# Designing a minibinder for a turtle CEACAM16-like protein

The target is carcinoembryonic antigen-related cell adhesion molecule 16-like from Emydidae, the pond turtles, or possibly one domain of it. Its site consists of strands and neighboring loops, with both hydrophobic and charged side chains.

Target sequence: MGGLSGTNPCPPWGTAWMGRILAVSVLFSSLLPARASVTLMPVPPQPRVGQAVTLAVQGMQGPAQLCAWYRGLTTARSQRILIFVPPWELHRGPAFTGRETPANDCSLRIIGVTPQDSGDYTLVFQAGGRYAETFGRLQVSGKSNGGAVEVDRMGPGFTPN

The starting binder has 63 residues and three helices: MSYQEYLRERRRELRGLGEEEMPEDWKRTMKEILRELIEIYERRGREAEYMLRYLRRLLRQVQ

Predicted complex (target, then binder):
């Protein structure tokens, strides 16, 4: 018999009125960022040594037309990992290690992460006729269990990697 | 420079621009990338003609 009445004779405006006001304010704030922001999210957020991570591109408007990835907060050519023109054209830069793979949405997958992969990354891109630059940070956590375990177990009959 | 300081500096630059304006360093960087790629495909000759038309279109969008 409760609040599912179709007439709702006591409108929830008493307590829910404040909720509606707050919702409208939040919607205006969330709908009006200064620019449509593109962000980079590591997935998983803190990969362990030896795992793979994807620097996932969030908020890109329209299809990716060109992606250029850099190591650090820089666009110096010496720090370029790669340029990707989706869906086919890959140009390796001086910072390419062979562990990186771009996706059609400009996301970057890095396999076999090491502590040296921790730090900042810069993406410069063109998508939907617009160009921009964004940054993300990667933190690789944990010790190299595979390396340490492999060293400790290296003897006659070494088995797990 | 910390990441938070970097974001504050970048946000300050964007506040100085209208919504349709882009930072000049972003334009310069993208133009450099596109011109480098155009040069690569020009050396490849006829096989690259479709890619050259595409890259030149992208460059016009940065102008």
């Amino acid at each position: 018999m409760g609040g599912l009445s179709g007439t709702n004779p006591c409108p929830p405006w008493g307590t829910a009125w404040m909720g509606r006001i707050l919702a409208v304010s939040v919607l205006f704030s969330s709908l009006l960022p200064a620019r449509a922001s593109v962000t980079l999210m590591p997935v998983p957020p803190q990969p362990r040594v030896g795992q793979a991570v994807t620097l996932a591109v969030q908020g890109m408007q329209g299809p990716a037309q060109l992606c250029a990835w850099y190591r650090g907060l820089t666009t110096a050519r010496s720090q370029r990992i790669l340029i990707f023109v989706p869906p086919w054209e890959l140009h390796r830069g001086p910072a390419f290690t062979g562990r990186e793979t771009p996706a059609n949405d400009c996301s970057l997958r890095i396999i076999g992460v090491t502590p040296q992969d921790s730090g900042d990354y810069t993406l410069v891109f063109q998508a939907g006729g617009r160009y921009a630059e964004t940054f993300g940070r990667l933190q690789v956590s944990g010790k190299s269990n595979g390396g340490a375990v492999e060293v400790d177990r290296m003897g006659p009959g070494f088995t797990p990697n | 420079m910390s990441y938070q300081e970097y974001l504050r500096e970048r946000r300050r630059e964007l506040r100085g621009l209208g919504e349709e304006e882009m930072p000049e360093d972003w334009k310069r960087t993208m133009k450099e990338i596109l011109r480098e790629l155009i040069e690569i495909y020009e050396r490849r000759g006829r096989e690259a003609e479709y890619m050259l038309r595409y890259l030149r279109r992208l460059l016009r969008q940065v102008q």

All structures and binding outcomes here are computed, not measured. Each trial mutates the working design, meaning the best binder so far. Residues belong to the binder unless marked as the target's.

## Trial 1: G18D and Y41F

Is G18D with Y41F predicted to enhance affinity, reduce it or leave it alone? To reduce it, and no reliable pose emerges. Y41, in helix 2, hydrogen-bonds to target E89 and H91, and phenylalanine lacks its hydroxyl. The backbone of loop residue G18 bonds to target R35, and aspartate may restrict that loop. Either could be responsible.

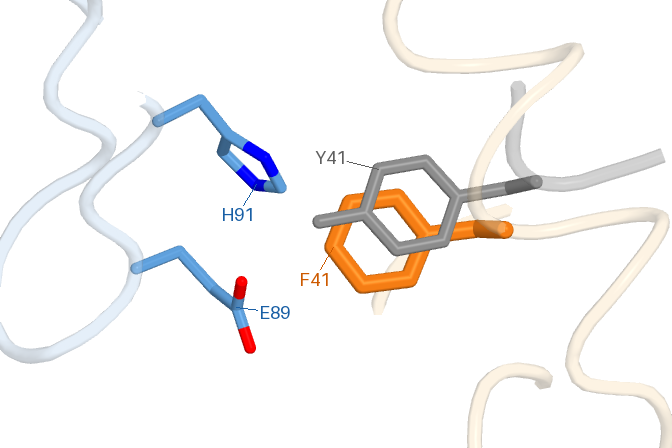
Y41F beside target E89 and H91, with the old side chain gray, the new one orange and target residues blue. These views use one predicted model apiece and draw its polar contacts as dashes; some don't hold up in repeat predictions, and the text doesn't count them.

## Trial 2: T29F and I33V

Assuming T29F and I33V are introduced, is binding predicted to drop? Yes, sharply, and the binder's placement becomes uncertain. In helix 2, T29 rests on target T75 and V124, and I33 on target L66, I83 and V124. Phenylalanine may crowd one spot while valine underfills the other.

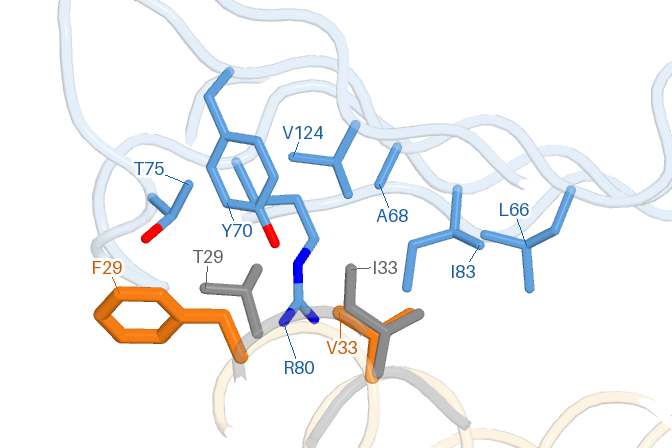
T29F and I33V with target L66, T75, I83 and V124.

## Trial 3: L14R and L34Q

Does L14R with L34Q at least match the working design? No, its predicted binding falls short, with no dependable pose. L14 in helix 1 touches target R35, where another arginine could be repelled. L34 in helix 2 meets target L66, a poor partner for polar glutamine.

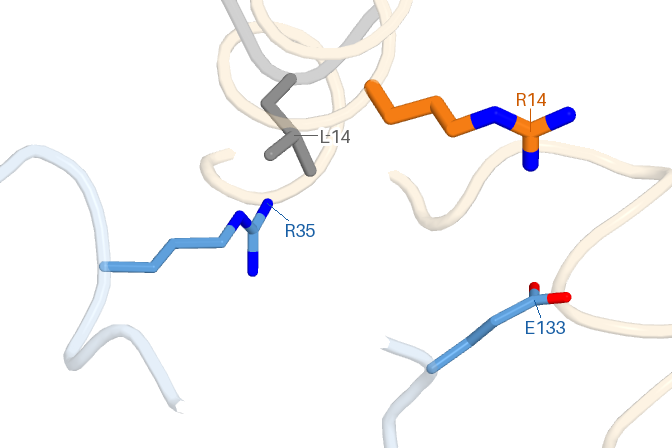
L14R overlaid on the earlier pose, with target R35 and E133.

## Trial 4: I33M and E36Q

What happens to binding with I33M and E36Q? It is predicted to decrease, and the pose is unresolved. E36, in helix 2, forms salt bridges with target R77 and R80, which neutral glutamine cannot do. Flexible methionine may also fit the hydrophobic patch less well than I33.

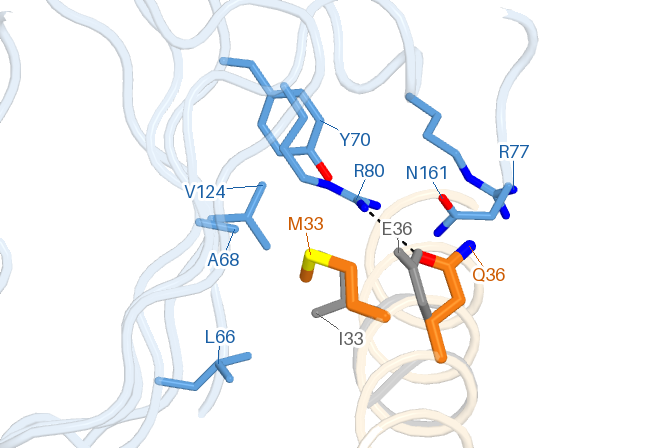
I33M and E36Q with target L66, R77, R80 and V124.

## Trial 5: T29S and Y41R

True or false: T29S with Y41R binds about as well as the working design? False; modelled binding is worse, with no clear placement. Serine lacks a methyl group that probably helps T29 nestle against target T75 and V124. Arginine could pair with target E89, but gives up the tyrosine ring lying against it and target H91.

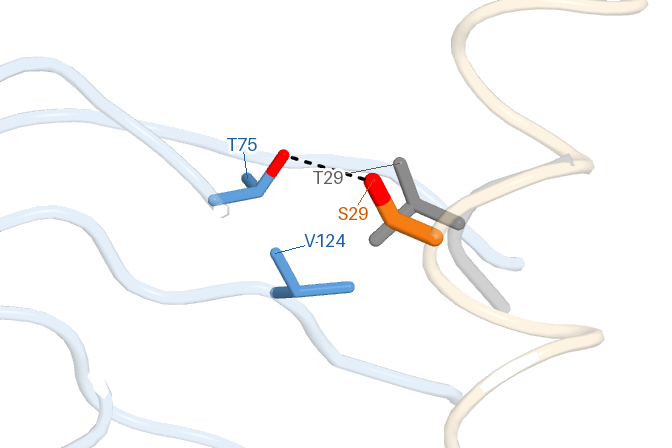
T29S with target T75 and V124.

## Trial 6: E36K

Is E36K expected to be affinity-enhancing, affinity-reducing or neutral? Affinity-reducing, and the pose cannot be trusted. Lysine puts a positive charge where glutamate pairs with target R77 and R80. This single mutation suggests that those salt bridges matter, consistent with trial 4.

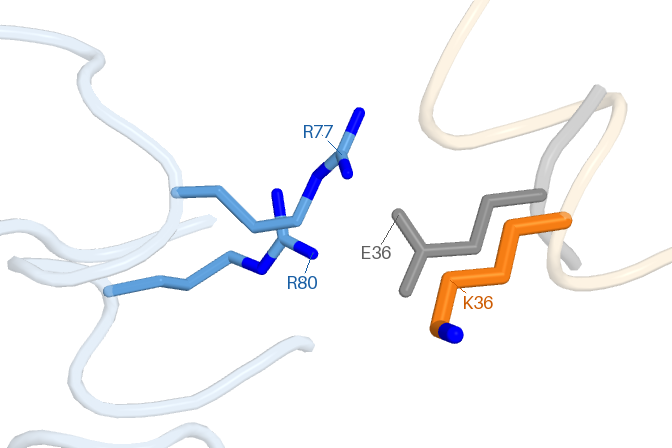
E36K with target R77 and R80.

## Trial 7: Y3I and P23E

If Y3I and P23E go in, is binding predicted to drop? No, it is predicted to rise, and both mutations carry forward. In helix 1, Y3 only grazes target D120 and R137, whereas isoleucine settles against that arginine. Position 23, in helix 2, has no lasting contact either way.

The binder shifts, and Q4 now touches target T39 and hydrogen-bonds to target T134 and the backbone of target F135. M22 and M30 leave target Y131. Better anchoring of helix 1 may explain the gain, but neither mutation is tested alone.

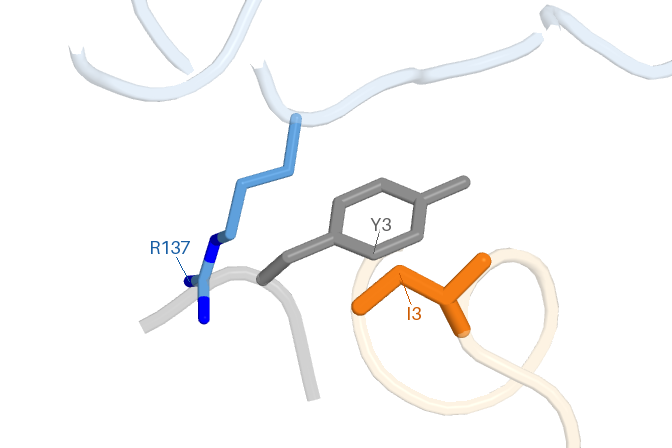
Y3I with target R137, the old binder overlaid on the new pose.

## Trial 8: E36P and Y50A

Does E36P with Y50A bind at least as well as the working design? No, it is predicted to fall short, and no convincing complex forms. Proline removes the charge facing target R77 and R80 and may kink helix 2. Y50, in helix 3, has no persistent target contact to lose.

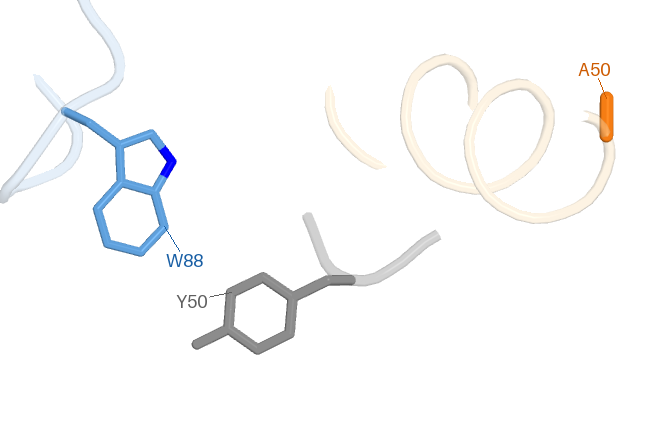
Y50A overlaid on the earlier pose, with target W88.

## Trial 9: M30Y and L58R

What do M30Y and L58R do to binding? Computed binding decreases, leaving the pose in doubt. M30, in helix 2, fits among target L66, V124, F125 and Q126, where a rigid ring may be too bulky. L58, in helix 3, lies against target Q65 and Q126, and arginine may fit there less snugly.

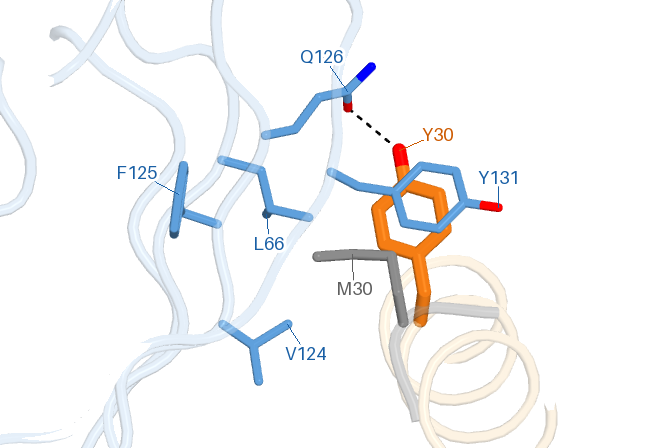
M30Y with target L66, V124, F125, Q126 and Y131.

## Trial 10: R10F and L34A

R10F with L34A binds about as well as the working design: true or false? False; it is predicted to bind far worse, without a credible pose. R10, in helix 1, starts out paired with target E133 but by now leans on target L73. Phenylalanine changes its shape and charge, while alanine at 34 probably cannot reach target L66.

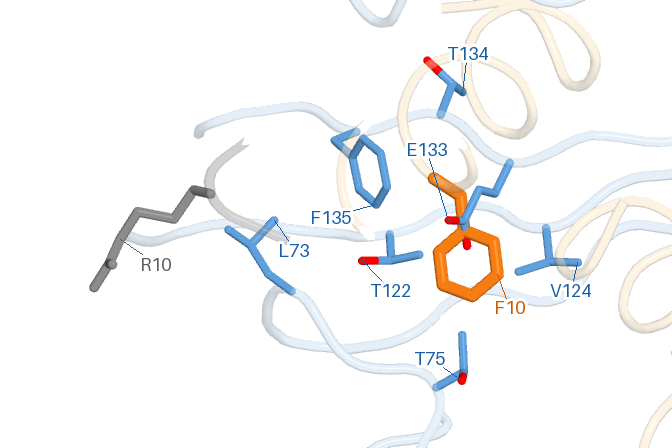
R10F overlaid on the earlier pose, with target L73, E133 and F135.

## Trial 11: R10F

Does R10F alone enhance, reduce or preserve predicted affinity? It greatly reduces it, again with no settled pose, so L34A is not needed for a large loss. The contact with target L73 does not explain this, since phenylalanine should suit a leucine. Arginine's charge or polar tip may matter.

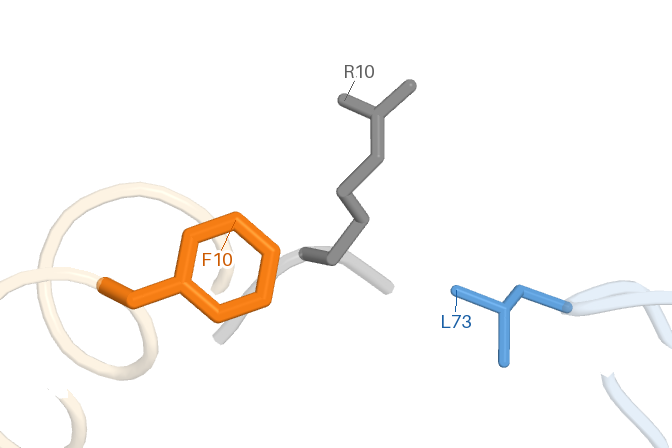
R10F overlaid on the earlier pose, with target L73.

## Trial 12: E23L and L58S

Suppose E23L and L58S are introduced: is binding predicted to drop? Yes. L58 rests on target Q65 and Q126 and bonds to the latter through its backbone, but serine merely brushes target Q126. Position 23 stays out of steady contact.

The binder moves, costing Q4 its hydrogen bonds and L7 its contact with target L73. New contacts, including a salt bridge from R15 to target E133, apparently do not compensate.

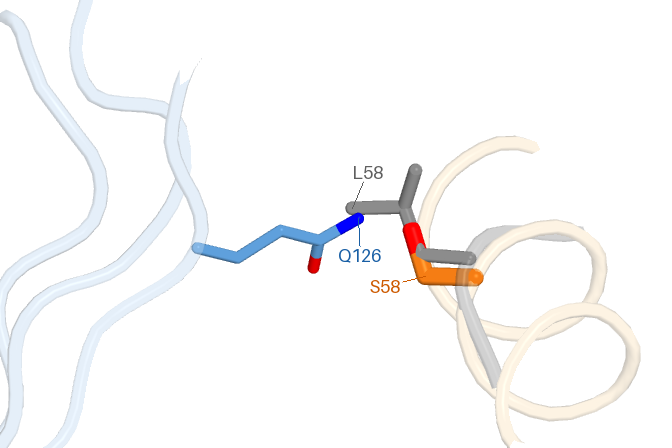
L58S with target Q126, the old binder overlaid on the new pose.

## Trial 13: E36P and Y41E

Can E36P with Y41E equal the working design? No, predicted binding falls far short, and the binder finds no definite position. Proline again forfeits the salt bridges to target R77 and R80. Glutamate at 41 removes the ring and brings a negative charge toward target E89, plausibly compounding the loss.

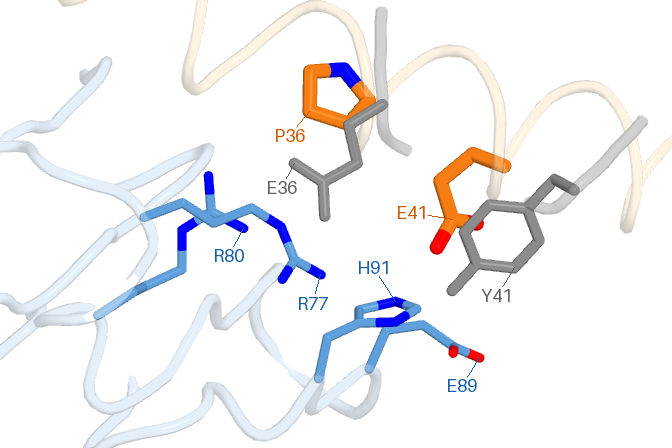
E36P and Y41E overlaid on the earlier pose, with target R77, R80, E89 and H91.

## Trial 14: K27R

What happens to binding with K27R? It is predicted to stay put, so K27 remains. Both long, positive side chains lie against target Y131 from helix 2 and seem to do the same job.

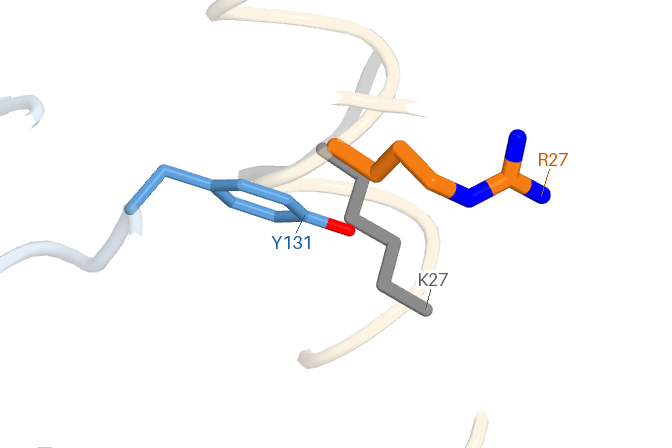
K27R with target Y131.

## Trial 15: R10L and Q61M

Is it true that R10L with Q61M binds about as well as the working design? No, modelled binding is far worse, and the pose is unreliable. A hydrophobic residue again replaces R10 beside target L73. Methionine also gives up the amide with which Q61, in helix 3, hydrogen-bonds to target Q126, so the cause may be shared.

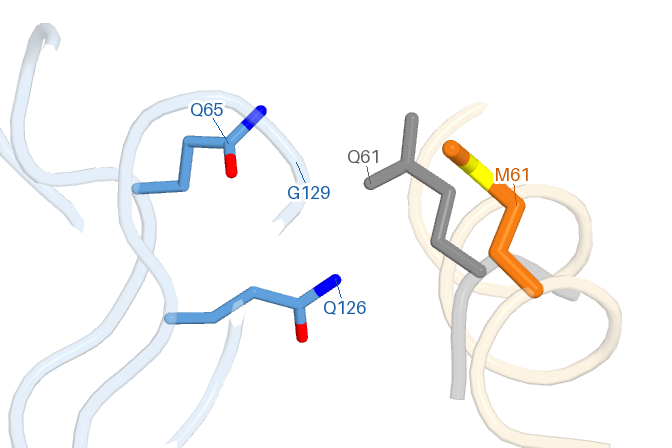
Q61M overlaid on the earlier pose, with target Q65, Q126 and G129.

## Trial 16: L14M and R60E

Is L14M with R60E predicted to be affinity-enhancing, affinity-reducing or neutral? Neutral, and neither is kept. L14 now touches target L73, and similarly hydrophobic methionine preserves that contact. The charge reversal at 60, in helix 3, has no regular target partner.

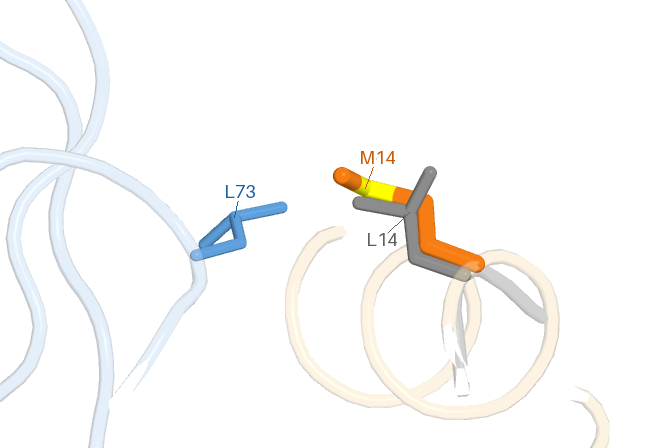
L14M with target L73.

## Trial 17: W26T

With W26T introduced, is binding predicted to drop? No, it is predicted to rise greatly, and the mutation is kept. In helix 2, W26 contacts target R35, Y131, A132 and E133, and threonine retains all but the arginine. M30 regains target Y131 and R44 forms a salt bridge with target E89, while R10 leaves target L73. The smaller side chain probably lets the helix seat better on the strands.

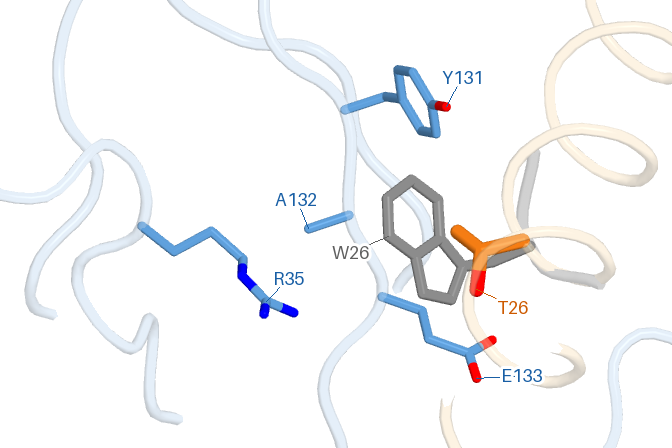
W26T with target R35, Y131, A132 and E133.

## Trial 18: Q4S and M22F

Does Q4S with M22F at least match the working design? Yes, it surpasses it in predicted binding, and both carry forward. Serine keeps the contact with target T39 and the bond to target F135's backbone, trading a bond to target T134 for one to target L40's backbone. In helix 2, M22 hardly reaches target E133, whereas phenylalanine meets target F135, a good aromatic match.

Elsewhere, L7 gains target D120, I33 gains target V124, and R11 bonds to target L73's backbone. L14 and I40 lose contact with target L73 and H91, respectively. Either mutation could drive the improvement.

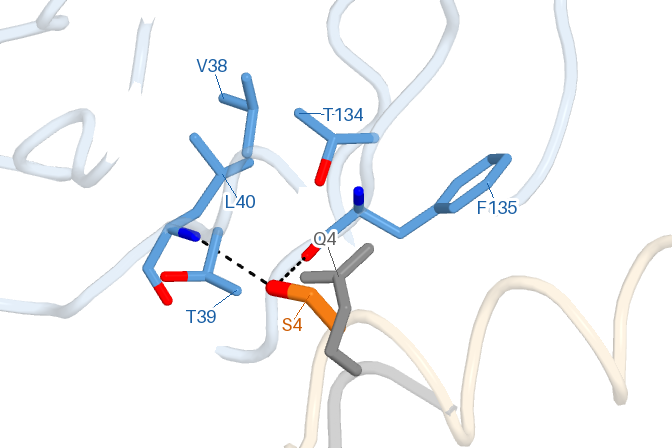
Q4S with target T39, L40, T134 and F135.

## Trial 19: K27R and R44Q

What happens to binding with K27R and R44Q together? It is predicted to increase, and both are kept. R27 lies against target Y131 as lysine does. R44, in helix 2, now only skims target E89 and H91, and glutamine makes no steady contact. K27R's earlier neutrality points toward R44Q, but the background has changed. The contacts do not explain the gain, especially as R10 moves near like-charged target R137.

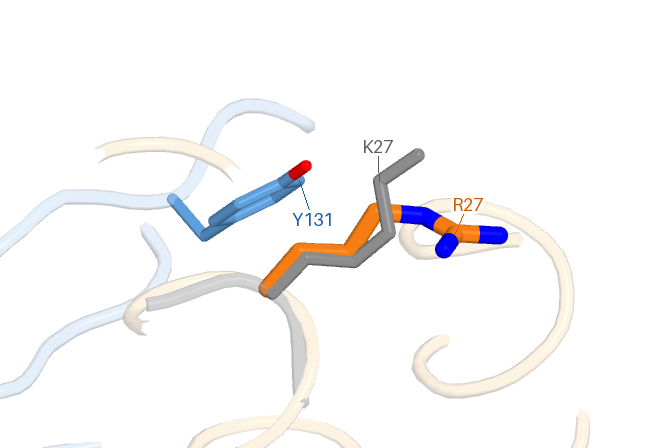
K27R with target Y131.

## The resulting design

The best design comes from trial 19 and carries Y3I, Q4S, M22F, P23E, W26T, K27R and R44Q. It has a confidently modelled interface and is predicted to bind far better than the start.

Its sequence: MSISEYLRERRRELRGLGEEEFEEDTRRTMKEILRELIEIYERQGREAEYMLRYLRRLLRQVQ

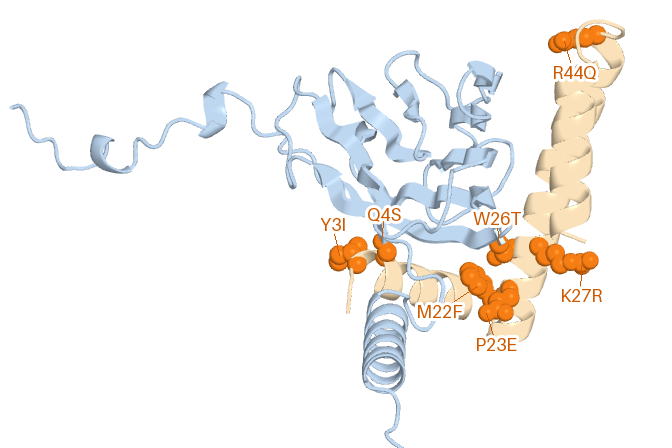
The final complex, with the target pale blue, the binder pale orange and changed side chains as orange spheres.

## What this target wants

The predictions favor a hydrophobic core on helix 2, with M30, I33, L34 and L37 covering target L66, I83 and V124. Beside it they favor compact threonines at 26 and 29, a negative charge at 36 for target R77 and R80, and tyrosine at 41 for target E89 and H91.

In helix 1, the favored design has a small hydrogen-bonding residue at 4, L7 against target L73 and F135, arginine at 10, and R11 paired with target E133. F22 also covers target F135. Helix 3 offers hydrophobic L58 and polar Q61 to target Q126.

Single mutations argue against tryptophan at 26, lysine at 36 and phenylalanine at 10. Paired mutations suggest, less firmly, avoiding proline at 36, aromatic rings at 29 or 30, small or polar replacements at 34 or 58, and any loss of Y41.